# Shaping a minibinder for a SnoaL-like protein

The target is a SnoaL-like domain-containing protein from Actinomycetes. Its binding site combines hydrophobic side chains on strands, the face of a neighbouring helix and a loop tryptophan.

Target sequence: MSAKAAPGWGSAHLAAIRPGKVALDPAEQLAVHQTLARYAFALDQQDLAALGAVLTEDATWAFKIAGETGLGPVAGREAILAFVREAMDAETDQRRHNLVNVVFHSADADTALVHAYLMLTWNAGGSGNGSGGVVATGFYTFRLDHAGGEWRIAELFLGTDNAW

Starting binder, a helical minibinder of 77 residues: MNLQELFDEAREIFESSEDKKEALIELAKMYAEVSKRNPFLRPFFKFFLKEMAKEAGGDLFEYLERLLDEFDRRARR

Computed backbone of the complex, before any changes:
């Protein structure tokens, strides 16, 4: 029997958000939002090249499932792409990674630590079957690096509220 | 069985076995059954099993990888 999840469930060791931690120009904040949207879009379009474009070479992805089970890190862009390909190969439905309530935990011209909620939905699609629903709700933590005029995800954490 | 219990069972099978390759065959069969029942879980369990085998040695990792790939191919038919 699972214990009741604490606030911030599905994520490890989040520091409190503090005033003055976001010293980043508003246009760059919007560029970070665009990178997060591109991440979700790439997954939902099953576009591995687009996904690779928003990750740093040494990017990592770790998971905490249902507030209990840790997995990863999947270490390196190529390993992340391989992991995602395995997931995509099994998918016959349309997924939507809905990222909402985006919060800049801290940010400056070189790095950003950002949180967002996930509502991951699925739909059988196609012939009008009508099957669909929520796969998972959860919490992302993204660490992004700014280099060469681009914001790319360097660390990716997904904590889910449920198992599936 | 929840996900943590699944991972714990898989690790116990592997760690308690004197014949590690036989254990990997058993784990690959478990993987196939889990994948059939819950396709959403497949990549996560596959990743867990591969990391466990990697901790034990490169030979075992490569052997497991071939076993899991074979079951994936058969499942797609």
């Amino acid at each position: 029997m699972s214990a009741k999840a604490a606030p911030g469930w599905g994520s490890a060791h989040l520091a409190a958000i503090r005033p003055g931690k976001v010293a980043l120009d508003p246009a760059e904040q919007l560029a970070v939002h665009q990178t997060l949207a591109r991440y979700a879009f790439a997954l939902d379009q099953q576009d591995l090249a687009a996904l690779g474009a928003v990750l740093t070479e040494d990017a990592t992805w770790a998971f905490k499932i249902a507030g209990e089970t840790g997995l990863g890190p999947v270490a390196g862009r190529e390993a992340i792409l391989a992991f995602v390909r395995e997931a995509m190969d099994a998918e016959t439905d349309q997924r939507r990674h809905n990222l909402v309530n985006v919060v800049f935990h801290s940010a400056d011209a070189d790095t950003a630590l950002v949180h967002a909620y996930l509502m991951l939905t699925w739909n059988a699609g196609g012939s009008g079957n009508g099957s669909g629903g929520v796969v998972a709700t959860g919490f992302y933590t993204f660490r992004l690096d700014h280099a060469g005029g681009e914001w790319r995800i360097a660390e990716l954490f997904l904590g889910t509220d449920n198992a599936w | 069985m929840n996900l943590q219990e699944l991972f714990d069972e898989a690790r116990e099978i592997f760690e308690s076995s004197e014949d590690k390759k036989e254990a990997l065959i058993e784990l690959a069969k478990m993987y196939a059954e889990v994948s059939k029942r819950n396709p959403f879980l497949r990549p996560f369990f596959k990743f867990f099993l591969k990391e466990m085998a990697k901790e034990a040695g490169g030979d075992l990792f490569e052997y497991l990888e071939r076993l899991l790939d074979e079951f994936d191919r058969r499942a797609r038919r």

All structures and changes in binding described here come from computation, not experiment. Substitutions are always in the binder, and carry forward only when they improve on the best design so far.

## Design 1

Binder Phe7 rests on target Thr69 and Leu71, binder Phe40 meets target Arg95, Val135 and Trp164, and binder Lys50 has no steady partner. Does changing phenylalanine 7 to leucine, phenylalanine 40 to threonine and lysine 50 to leucine disrupt association?

Yes, predicted association weakens. Leu7 no longer reaches target Leu71, and Thr40 only grazes the surface, losing a backbone hydrogen bond to target Trp164. The smaller side chains probably cover the site less well.

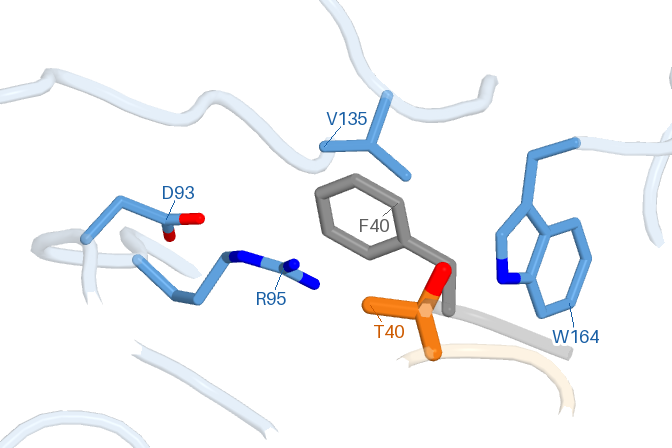
Phenylalanine 40 to threonine, with the old side chain gray, the new one orange, and target Arg95, Val135 and Trp164 blue. Each close-up shows one of several predicted models, with close polar atoms joined by dashes; some don't hold up in repeat predictions, and the text doesn't count them.

## Design 2

Binder Leu41 and Phe48 just brush target Trp164 and Leu71, respectively. True or false: changing leucine 41 to phenylalanine and phenylalanine 48 to leucine strengthens binding?

False; predicted binding gets much weaker. Phe41 settles against target Trp164, Leu48 stays marginal, and binder Phe40 loses target Val135. These modest changes do not explain so large a decline.

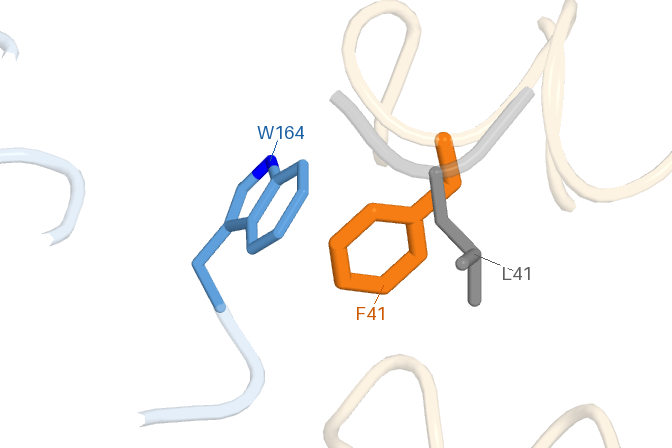
Leucine 41 to phenylalanine, beside target Trp164.

## Design 3

Binder Gln4 hydrogen-bonds to target Thr69, binder Phe40 covers target Arg95, Val135 and Trp164, and binder Arg42 forms a salt bridge with target Glu86. Good or bad for binding: glutamine 4 to serine, phenylalanine 40 to tyrosine and arginine 42 to tyrosine?

Very bad, by prediction. The binder cannot be placed reliably, so its new contacts are unknown. Losing the salt bridge may contribute.

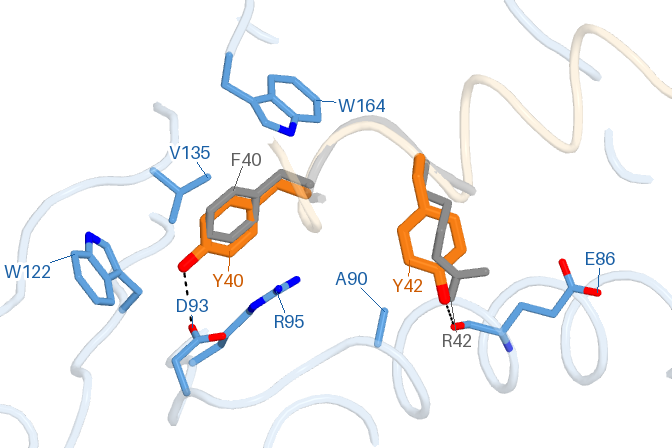
Phenylalanine 40 and arginine 42 to tyrosine, with target Glu86, Ala90, Arg95 and Trp164.

## Design 4

Binder Leu3 and Phe7 together cover target Ile65, Thr69 and Leu71, while binder Pro43 sits against target Phe83, Glu86 and Ala87. If you tried leucine 3 to alanine, phenylalanine 7 to arginine and proline 43 to glutamate, what would you anticipate?

A steep predicted decline. No dependable bound arrangement emerges, plausibly because nonpolar surface is replaced by charges, one near the like-charged target Glu86.

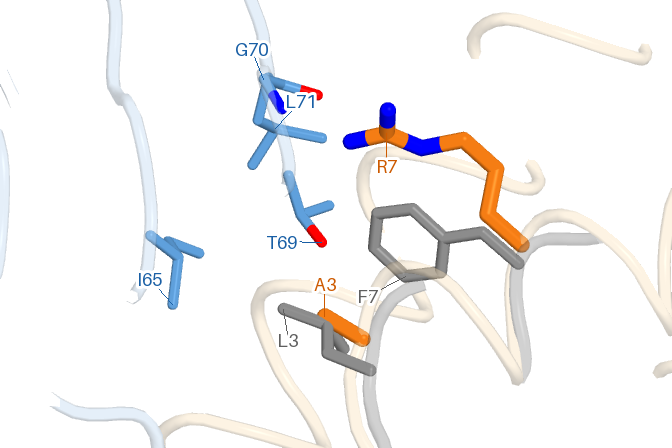
Leucine 3 to alanine and phenylalanine 7 to arginine, overlaid on the earlier design's pose, with target Ile65, Thr69 and Leu71.

## Design 5

Binder Phe44 nestles among target Phe63, Ile65, Leu71, Phe83 and Trp164, and binder Phe47 touches target Leu71, Gly72, Val74 and Phe83. If the best design so far acquires phenylalanine 44 to tryptophan and phenylalanine 47 to leucine, which way does binding move?

Upward, the prediction says, and both substitutions carry forward. Trp44 meets the same hydrophobic cluster, while Leu47 keeps target Leu71, Val74 and Phe83. The binder shifts: its Leu3 leaves target Ile65 and Thr69 for a backbone-to-backbone hydrogen bond with target Trp164, and its Asn2 reaches target Ala163 and Trp164. The larger ring may fill the cluster better while leucine makes room, but neither substitution is tested alone.

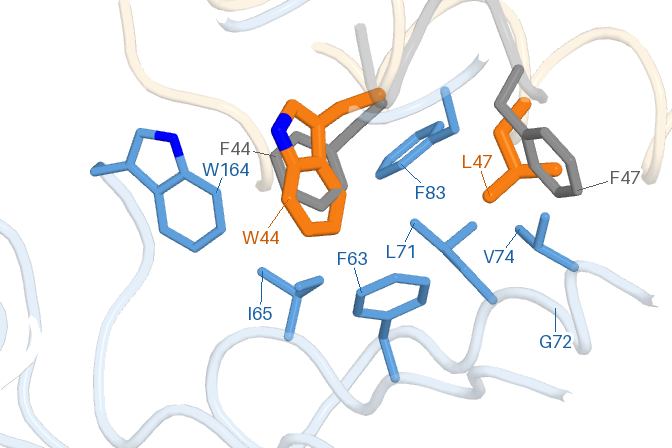
Phenylalanine 44 to tryptophan and phenylalanine 47 to leucine, among target Phe63, Leu71, Val74, Phe83 and Trp164.

## Design 6

Binder Asn2 touches target Ala163 and Trp164, and binder Phe40 now lies on target Glu91, Arg95 and Trp164. A quick check on asparagine 2 to threonine with phenylalanine 40 to threonine: gain, loss or wash?

A predicted wash, so neither is kept. Thr2 retains target Ala163, and Thr40 meets target Ala90 and Glu91. In the shifted arrangement, the ring at position 40 appears dispensable.

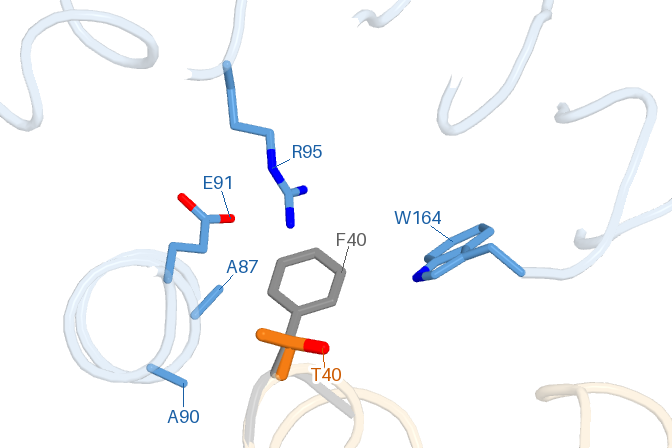
Phenylalanine 40 to threonine, near target Ala90, Glu91, Arg95 and Trp164.

## Design 7

Binder Phe40 still lies on target Glu91, Arg95 and Trp164, while binder Glu51 touches target Leu71 and hydrogen-bonds to the target's Gly72 backbone. Does changing phenylalanine 40 to glutamate and glutamate 51 to arginine disrupt association?

No, predicted association is essentially unaffected. Glu40 merely skims target Ala90, and Arg51 hydrogen-bonds to the backbone of target Gly70. Backbone offers both donors and acceptors, which may explain why either charge serves at position 51.

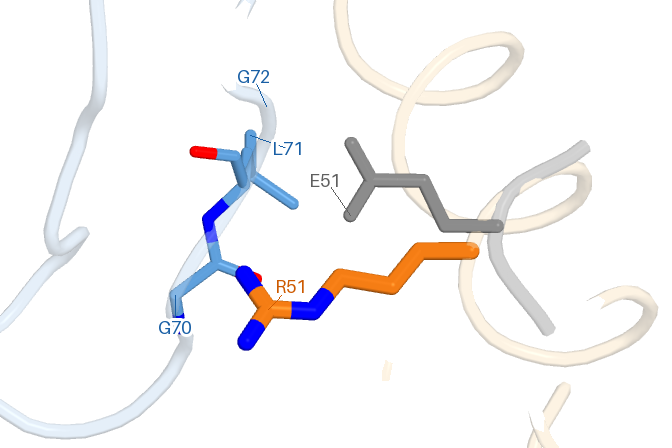
Glutamate 51 to arginine, beside target Gly70, Leu71 and Gly72.

## Design 8

Binder Arg42 now only grazes target Glu86, while binder Phe40 contacts target Glu91, Arg95 and Trp164. True or false: phenylalanine 40 to valine with arginine 42 to proline strengthens binding?

False; modelled binding is far weaker. Val40 scarcely reaches target Arg95, Pro42 has no lasting contact, and binder Pro39 loses target Ala90. Since position 40 tolerates other replacements here, the likelier cause is proline distorting the binder's third helix.

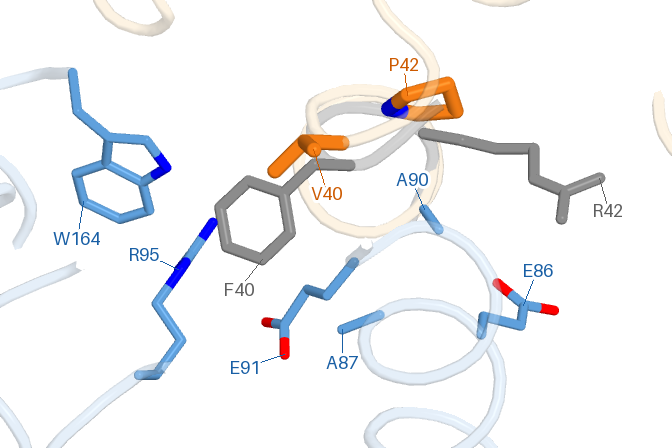
Phenylalanine 40 to valine and arginine 42 to proline, with target Glu86, Ala90 and Arg95.

## Design 9

Binder Phe7 covers target Ile65, Thr69 and Leu71, and binder Leu47 covers target Leu71, Val74 and Phe83. Good or bad for binding: phenylalanine 7 to tyrosine with leucine 47 to alanine?

Bad, by a wide computed margin. The binder's placement becomes uncertain. Alanine may leave a hydrophobic gap, and tyrosine's hydroxyl may be costly to bury.

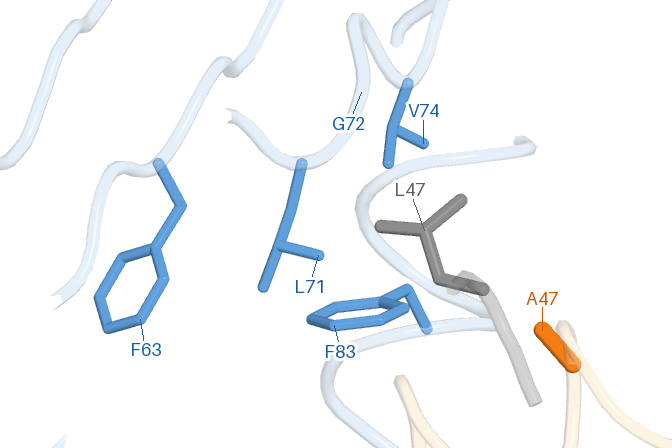
Leucine 47 to alanine, with target Phe63, Leu71, Val74 and Phe83.

## Design 10

Target Glu86 is brushed by binder Arg42 and forms a salt bridge with binder Lys46, while binder Phe48 now rests on target Thr69 and Leu71. What would you anticipate from arginine 42 to glutamate, lysine 46 to glycine and phenylalanine 48 to valine?

A large decline in predicted binding. No trustworthy complex results. Possible causes include the missing salt bridge, added negative charge near target Glu86, a helix loosened by glycine and the lost ring.

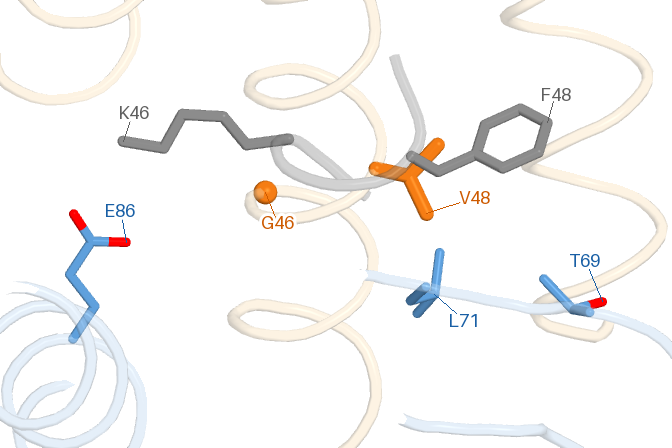
Phenylalanine 48 to valine and lysine 46 to glycine, with target Thr69, Leu71 and Glu86.

## Design 11

Binder Asn2 and Leu41 both touch target Trp164, and binder Glu51 meets target Leu71 and Gly72. Supposing the best design so far acquires asparagine 2 to threonine, leucine 41 to histidine and glutamate 51 to glutamine, where does binding move?

Probably nowhere; the prediction stays flat. Thr2 loses target Trp164, His41 hydrogen-bonds to that residue's backbone, and Gln51 bonds to the backbone of target Gly70 and Gly72. The new bonds may only repay the cost of displacing water.

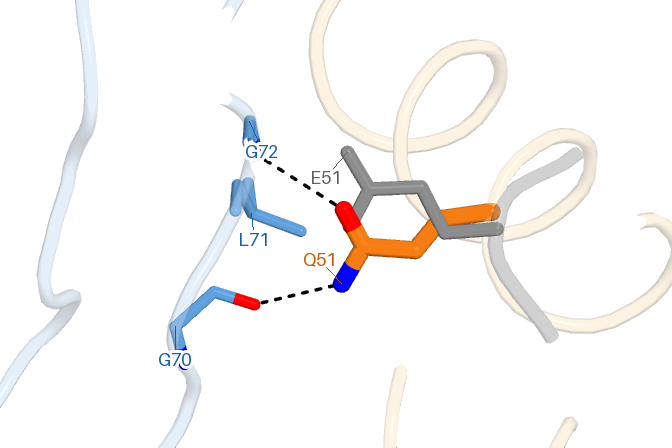
Glutamate 51 to glutamine, beside target Gly70, Leu71 and Gly72.

## Design 12

Binder Gln4 touches target Glu68 and hydrogen-bonds to target Thr69. Binder Phe40 meets target Glu91, Arg95 and Trp164, and binder Glu51 meets target Leu71 and Gly72. Gain, loss or wash: glutamine 4 to leucine, phenylalanine 40 to serine and glutamate 51 to glutamine?

A predicted gain, and all three carry forward. Leu4 lies against target Ile65, Ala66, Glu68 and Ala163, although binder Phe7 loses target Ile65. Ser40 makes little contact, and Gln51 again bonds to target Gly70 and Gly72. Leucine's nonpolar packing is a plausible reason, since Gln51 and a smaller residue 40 also appear in neutral designs, but its effect is not isolated.

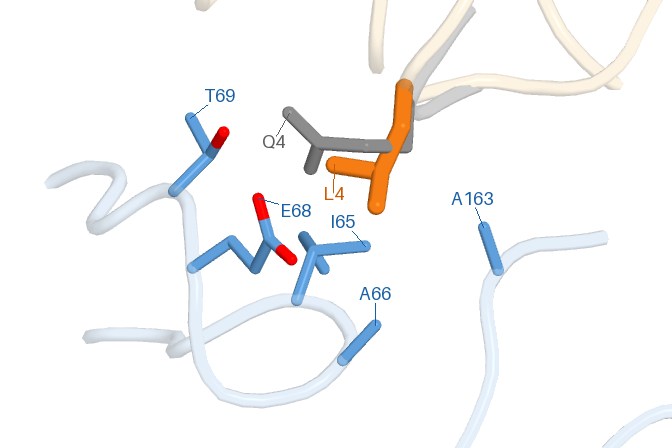
Glutamine 4 to leucine, among target Ile65, Ala66, Glu68 and Ala163.

## Design 13

Binder Leu41 skims target Trp164, and binder Phe48 rests on target Thr69 and Leu71. Does leucine 41 to histidine with phenylalanine 48 to tyrosine disrupt association?

No, computed association is about the same, and neither is kept. His41 again hydrogen-bonds to the backbone of target Trp164. Tyr48 preserves phenylalanine's contacts, suggesting that either ring suits this spot.

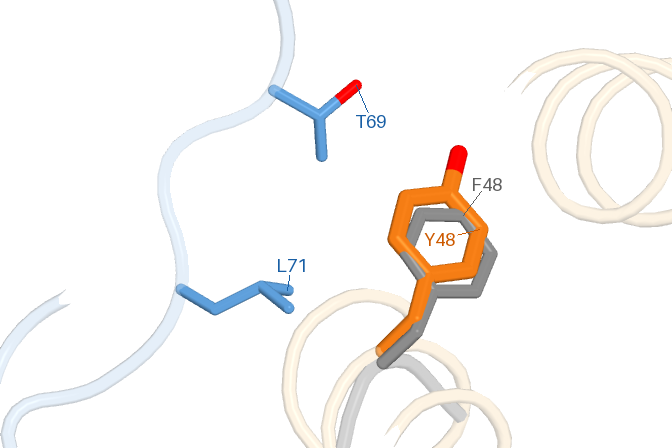
Phenylalanine 48 to tyrosine, beside target Thr69 and Leu71.

## Design 14

Binder Arg42 lightly touches target Glu86, and binder Pro43 fits against target Phe83, Glu86 and Ala87. True or false: arginine 42 to lysine with proline 43 to aspartate strengthens binding?

False; binding is expected to weaken. Lys42 finds no stable partner, and Asp43 keeps target Phe83 and Ala87 but loses target Glu86. A carboxylate probably sits poorly on a nonpolar patch bordered by another acid.

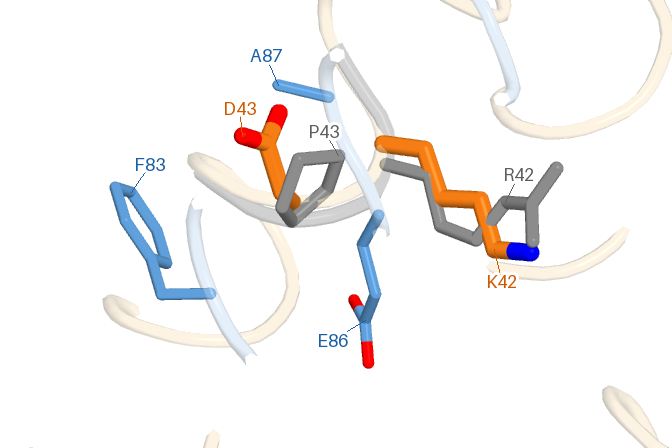
Proline 43 to aspartate and arginine 42 to lysine, with target Phe83, Glu86 and Ala87.

## Design 15

Binder Leu3 leans on target Trp164 and bonds to its backbone, binder Arg42 grazes target Glu86, and binder Phe48 covers target Thr69 and Leu71. Good or bad for binding: leucine 3 to serine, arginine 42 to serine and phenylalanine 48 to asparagine?

Very bad, according to the prediction. Ser3 keeps the backbone bond but trades packing for further hydrogen bonding to target Trp164. Ser42 has no persistent contact, and Asn48 loses target Thr69. Polar bonding apparently fails to replace the lost hydrophobic surface.

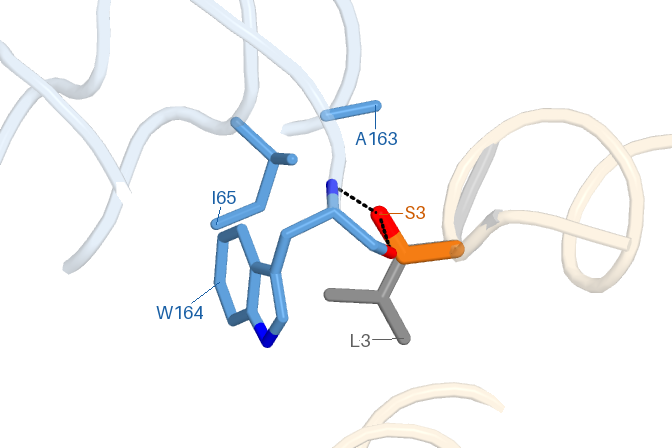
Leucine 3 to serine, with target Ile65, Ala163 and Trp164.

## Which design comes out best?

Design 12 is predicted to bind far better than the start. It carries glutamine 4 to leucine, phenylalanine 40 to serine, phenylalanine 44 to tryptophan, phenylalanine 47 to leucine and glutamate 51 to glutamine, and its interface is modelled with confidence.

Final sequence: MNLLELFDEAREIFESSEDKKEALIELAKMYAEVSKRNPSLRPWFKLFLKQMAKEAGGDLFEYLERLLDEFDRRARR

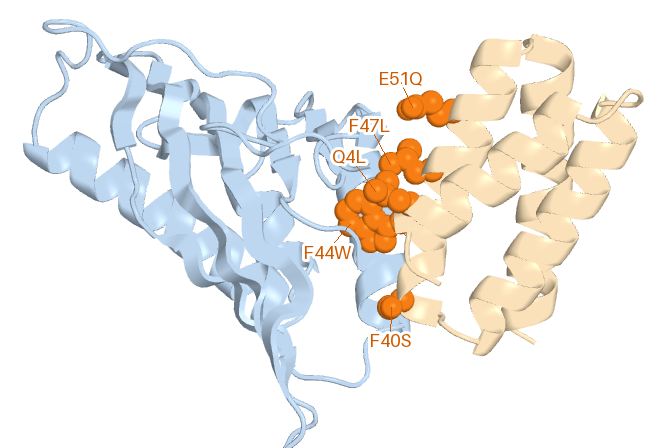
The final complex, with the target pale blue, the binder pale orange and side chains that differ from the start as orange spheres.

## What does this target want from a binder?

The predictions favor a hydrophobic centre: binder Trp44 among target Phe63, Ile65, Leu71, Phe83 and Trp164, with binder Leu47 alongside. Around it, they favor binder Phe7 and an aromatic residue 48 over target Thr69 and Leu71, binder Leu3 against target Trp164, and binder Leu4 near target Ile65 and Ala163.

On the target's helix, they favor binder Pro43 against target Phe83 and Ala87, and binder Lys46 paired with target Glu86. Binder position 51 accepts several long polar side chains that reach target backbone, and position 40 can be small once Trp44 and Leu47 are present.

Because substitutions always come in groups, the warnings are inferences. The predictions disfavor acids at binder position 43, proline at 42, glycine at 46, alanine at 47, and shrinking the hydrophobic side chains at 3, 7 or 48. Every design replacing binder Arg42 also fares worse in prediction, so it is safer retained despite its slight contact.